Designing an antibody against a Chloroflexota mRNA interferase

An isoleucine on one of the target's strands sits at the heart of this site, offering a greasy side chain and a backbone open to hydrogen bonding amid aspartates and arginines. The target is an mRNA interferase from Chloroflexota, and the binder is an antibody Fv. All structures and binding effects here come from calculation rather than experiment.

Target: MARAPLRGEVWTVDLSPTRGDEQDLIRPAVVISSDSFNRSAAGLVMVLPVTRTRREIPFHVEVRPPEGGLRSTSYVLCDQIRTVAKERLGARRGEIAAMTMNRVAERLRVLLEL

Starting antibody: VH: QVQLVQSGAEVKKPGSSVKVSCKASGGTIRDSKISWVRQAPGQGLEWMGWIVSTLDYTNYAQKFQGRVIITADESSNTAYMELNSLKSEDTAVYYCAKEEIYPSDDYVILLNTGMDIWGQGTMVTVSS VL: DIVLTQTPLSLPVSLGDQASISCRSSQSLLRSDGNNYLHWYLQKPGQSPKLLIYKASNRASGVPDRFSGSGSGTDFTLKISRVEAEDLGVYFCSQTYDHMKITFGAGTKLELK

Numbering is sequential along each chain, and residues without a heavy-chain or light-chain label belong to the target. The isoleucine is Ile26, covered by heavy-chain Trp50, Leu55, Tyr57 and Leu110. The third heavy-chain loop pairs backbone to backbone with Asp24 and Ile26, while light-chain Arg31 and His99 engage Asp24. This is the initial baseline, the best design so far, against which variants are judged.

The first variant has isoleucine in place of heavy-chain Val108, phenylalanine in place of heavy-chain Leu110 and asparagine in place of light-chain Asp33. It is predicted to be very harmful. The two heavy-chain positions supplied the backbone pairing, and light-chain Asp33 lay near the like-charged Glu22. Added bulk may disturb the pairing, but no reliable binding geometry emerges to check this.

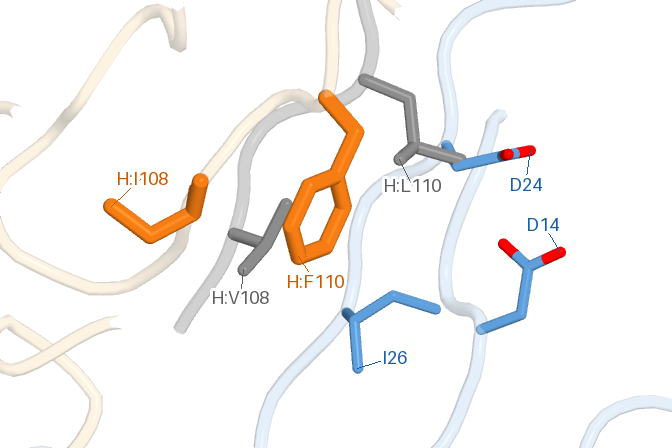
Heavy-chain Phe110 and Ile108 near Asp24 and Ile26, with old side chains gray, new ones orange and target residues blue. In every panel, a dashed line is a polar contact in that particular model; the text goes by what most predictions agree on, which may be fewer bonds.

Lysine in place of heavy-chain Tyr57, with isoleucine in place of heavy-chain Val108, is predicted to be severely harmful. The tyrosine lay against Thr12, Asp14, Ile26, Arg88 and Gly90 and hydrogen-bonded to the Arg88 backbone. A flexible cation is plausibly a poor substitute for that ring, though the variant cannot be placed with confidence.

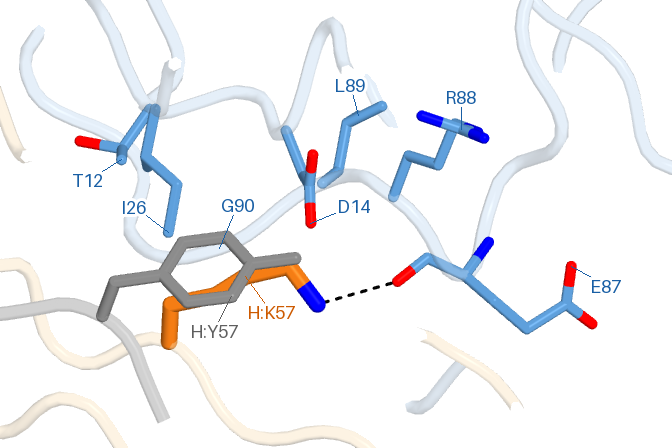
Heavy-chain Lys57 with Thr12, Asp14, Ile26 and Arg88.

Next come asparagine in place of heavy-chain Trp50, glutamate in place of heavy-chain Asp105 and tyrosine in place of heavy-chain Asp106. The predicted harm is large, and the docking uncertain. The tryptophan covered Ile26, which a small amide would do poorly, and both aspartates lay by Arg52. Either region could be responsible.

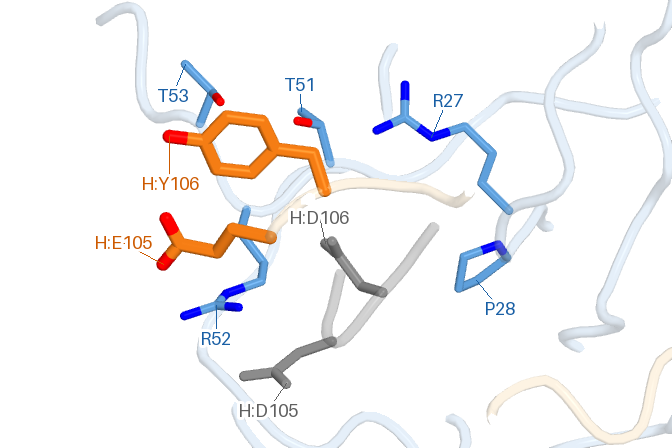
Heavy-chain Tyr106 and Glu105, laid onto the earlier pose, near Arg27, Thr51 and Arg52.

A variant with aspartate in place of heavy-chain Leu55 and glutamine in place of heavy-chain Tyr57 is predicted to be very harmful. Both original side chains rested on Ile26, so polar replacements probably strip away its hydrophobic cover. No dependable model of the complex results.

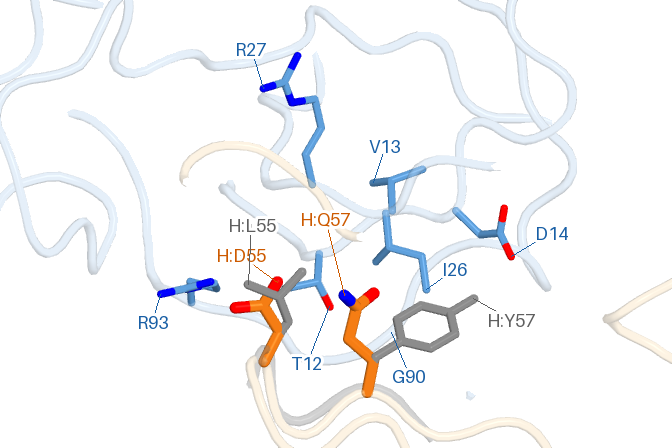
Heavy-chain Gln57 and Asp55, laid onto the earlier pose, near Thr12, Asp14 and Ile26.

Glutamate in place of heavy-chain Asp56, glycine in place of heavy-chain Asp105 and arginine in place of light-chain Met100 are together predicted to be very helpful. Where the methionine simply leaned on Arg88, the arginine also forms a salt bridge with Asp14 and a hydrogen bond to the Glu87 backbone, apparently outweighing the like charge of Arg88. The heavy-chain substitutions only graze the target, though heavy-chain Asp106 shifts from Arg52 to Arg71. The arginine is the likeliest contributor but is not tested alone. All three mutations enter the baseline.

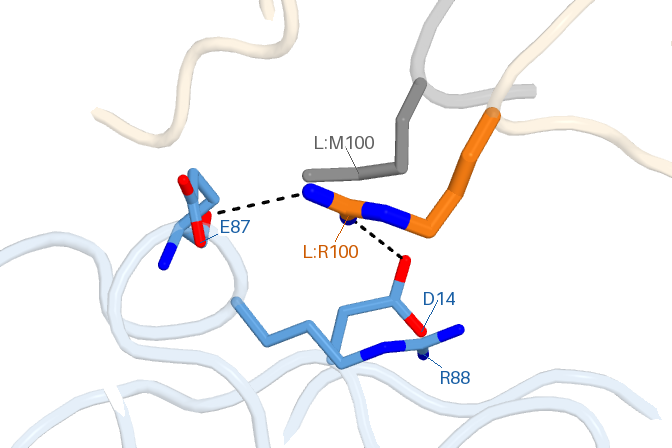
Light-chain Arg100 with Asp14, Glu87 and Arg88.

With threonine in place of heavy-chain Ser104 and isoleucine in place of both heavy-chain Val108 and Leu110, the prediction is harmful. The backbone pairing survives, but heavy-chain Ile110 no longer packs against Asp24, and the threonine bonds to Arg52 through its backbone instead of its side chain. Heavy-chain Asp106 also loses Arg71 and Arg93. Extra branching near the backbone may unsettle this loop.

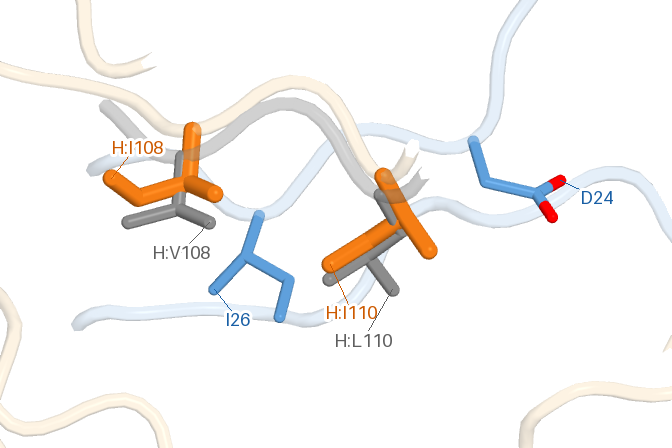
Heavy-chain Ile110 and Ile108 beside Asp24 and Ile26.

Isoleucine in place of heavy-chain Gly105 and phenylalanine in place of heavy-chain Tyr107 are predicted to be harmless, with no clear gain. The ring stays on Leu25 and Arg27, but gives up contact with Pro28 and hydrogen bonds to the backbone from Val50 to Arg52. The isoleucine adds packing against Arg52 and Arg71, which may compensate. The baseline stands.

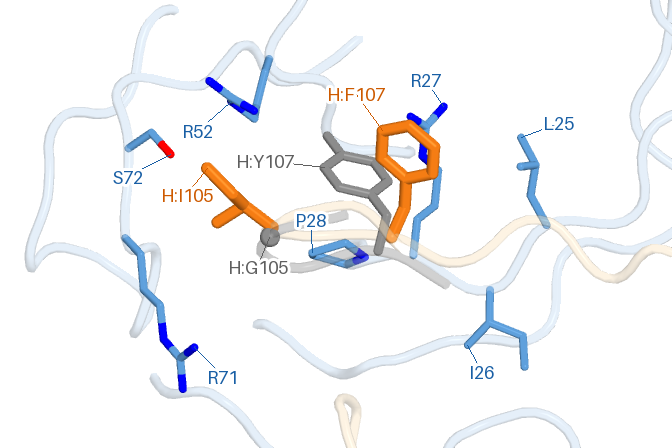
Heavy-chain Phe107 and Ile105 with Leu25, Arg27, Arg52 and Arg71.

Another variant carries alanine in place of heavy-chain Tyr107, proline in place of heavy-chain Ile109 and phenylalanine in place of heavy-chain Leu110. This is predicted to be strongly harmful. Alanine hardly reaches the surface the tyrosine covered, and proline keeps Gln23 but loses Leu25. The phenylalanine preserves the leucine's contacts, so the missing ring at heavy-chain position 107 is a leading suspect.

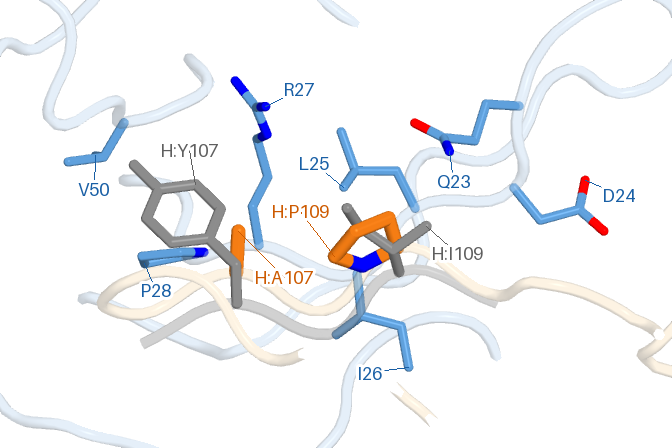
Heavy-chain Ala107 and Pro109 near Gln23, Leu25 and Arg27.

Phenylalanine in place of heavy-chain Tyr57, valine in place of heavy-chain Ile109 and arginine in place of light-chain His99 prove very harmful in the prediction, leaving no trustworthy pose. Phenylalanine lacks the hydroxyl available for bonding to the Arg88 backbone, and valine offers Gln23 and Leu25 less surface. The histidine bonded to both Asp14 and Asp24, where a longer arginine may not fit despite its suitable charge.

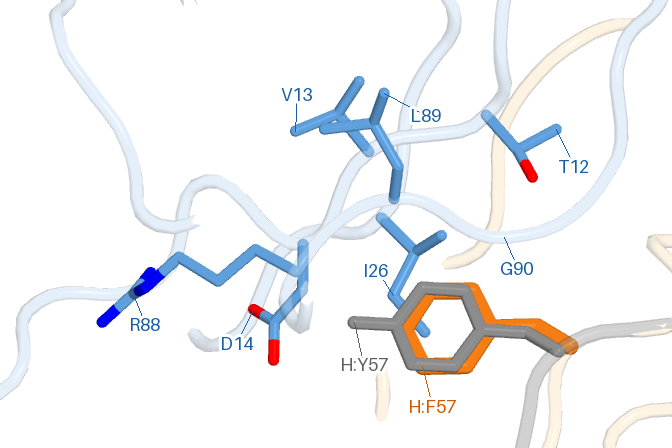
Heavy-chain Phe57 with Asp14, Ile26, Arg88 and Gly90.

Lysine in place of heavy-chain Tyr57, arginine in place of heavy-chain Leu110 and tyrosine in place of light-chain Arg100 are predicted to do great harm. The new contacts cannot be read reliably, but the mutations put positive charges where two side chains covered Ile26 and remove the salt bridge to Asp14.

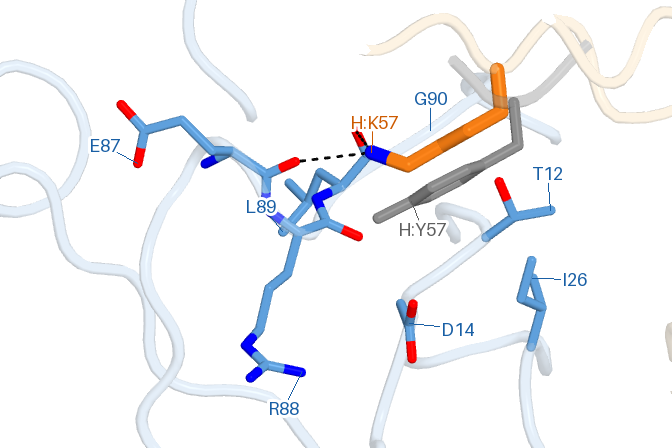
Heavy-chain Lys57 among Asp14, Ile26, Glu87 and Arg88.

Proline in place of heavy-chain Val108, paired with alanine in place of light-chain Asp33, is predicted to be helpful. Proline has no amide hydrogen, and the backbone bond to Ile26 disappears, while light-chain position 33 has no persistent contact before or after. Heavy-chain Asp106 gains a salt bridge to Arg27 and a hydrogen bond to Thr51, though heavy-chain Ser104 loses its bond to Arg52. Removing an acid near Glu22 might help, but the contacts do not clearly explain the gain. This becomes the baseline.

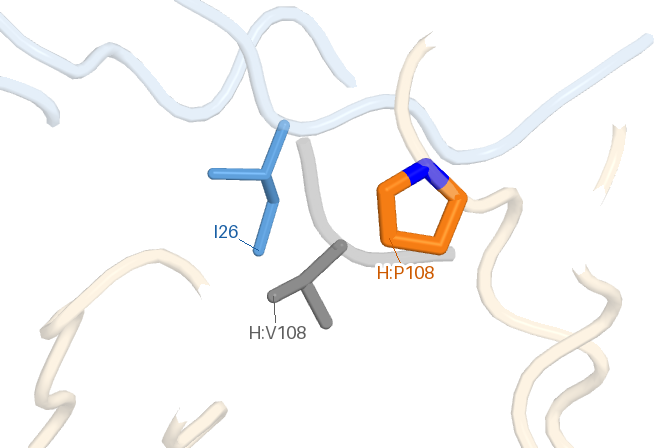
Heavy-chain Pro108 beside Ile26.

Valine in place of both heavy-chain Pro103 and Pro108, with threonine in place of heavy-chain Ile109, is also predicted to be helpful. The bond to Ile26 returns, and threonine keeps Leu25 while releasing Gln23. Heavy-chain Val103 makes no lasting contact, yet its neighbor Ser104 bonds to Arg52 again, and heavy-chain Asp106 trades Arg27 and Thr51 for a salt bridge with Arg71. Shedding the prolines may let the loop settle better. These mutations are carried forward.

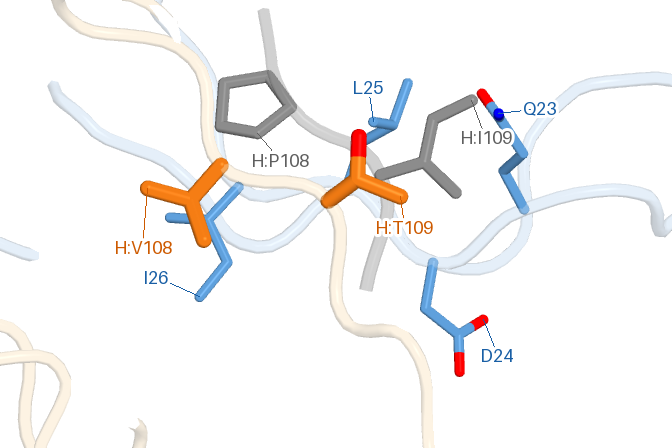
Heavy-chain Thr109 and Val108 along Gln23, Asp24, Leu25 and Ile26.

For methionine in place of heavy-chain Leu55 and glutamine in place of heavy-chain Asp106, the predicted effect is harmless but no better. Methionine keeps the packing on Thr12 and Ile26 and adds a bond from its backbone to Arg93. Glutamine exchanges salt bridges with Arg71 and Arg93 for hydrogen bonds to the Gly69 and Arg71 backbone, while heavy-chain Glu56 takes over Arg93. These trades seem to cancel, and the baseline is unchanged.

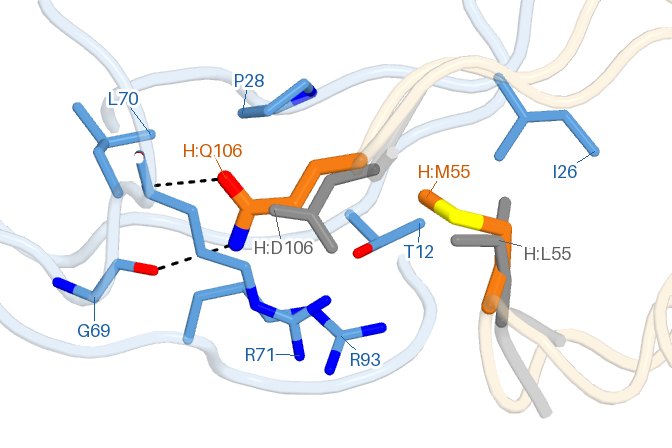
Heavy-chain Gln106 and Met55 with Ile26, Gly69, Arg71 and Arg93.

Histidine in place of heavy-chain Ser104 and arginine in place of light-chain Ser32 are predicted to be harmful. Histidine holds Arg52 only through its own backbone, losing the serine's side-chain bond, and arginine merely rests on Gly20, whose backbone the other serine bonded. Small hydroxyls appear to suit both spots.

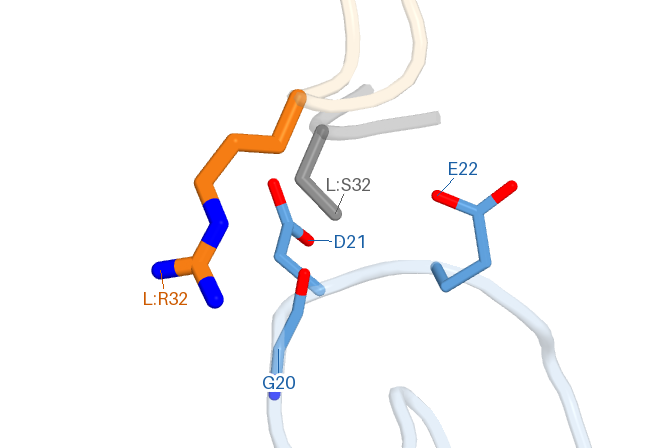
Light-chain Arg32 near Gly20, Asp21 and Glu22.

The best design is therefore the twelfth variant, predicted to bind far better than the start. It carries heavy-chain Glu56, Val103, Gly105 and Thr109, with light-chain Ala33 and Arg100.

Final antibody: VH: QVQLVQSGAEVKKPGSSVKVSCKASGGTIRDSKISWVRQAPGQGLEWMGWIVSTLEYTNYAQKFQGRVIITADESSNTAYMELNSLKSEDTAVYYCAKEEIYVSGDYVTLLNTGMDIWGQGTMVTVSS VL: DIVLTQTPLSLPVSLGDQASISCRSSQSLLRSAGNNYLHWYLQKPGQSPKLLIYKASNRASGVPDRFSGSGSGTDFTLKISRVEAEDLGVYFCSQTYDHRKITFGAGTKLELK

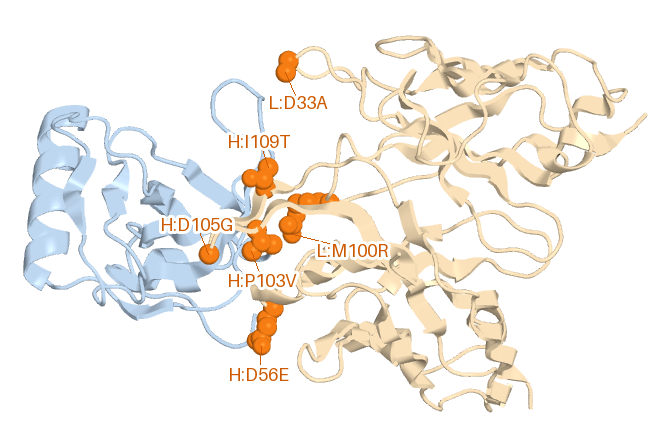
The final complex, target pale blue and antibody pale orange, with side chains that differ from the start as orange spheres.

Because mutations came in groups, the preferences at single positions are inferences. The predictions favor a hydrophobic cover for Ile26, built from heavy-chain Trp50, Leu55 (or methionine), Tyr57 and Leu110, with backbone pairing along Asp24 and Ile26. They favor an aromatic ring at heavy-chain position 107 over Arg27, and light-chain Arg31, His99 and Arg100 facing the acidic Asp21, Asp24 and Asp14. At the edges, serines suit Arg52 and Gly20, and aspartate or glutamine at heavy-chain position 106 suits Arg71. What they disfavor is charged or small polar replacements around Ile26, loss of the ring at heavy-chain position 107, bulkier residues in place of those serines, and replacing heavy-chain Tyr57, since every variant that does so fares far worse.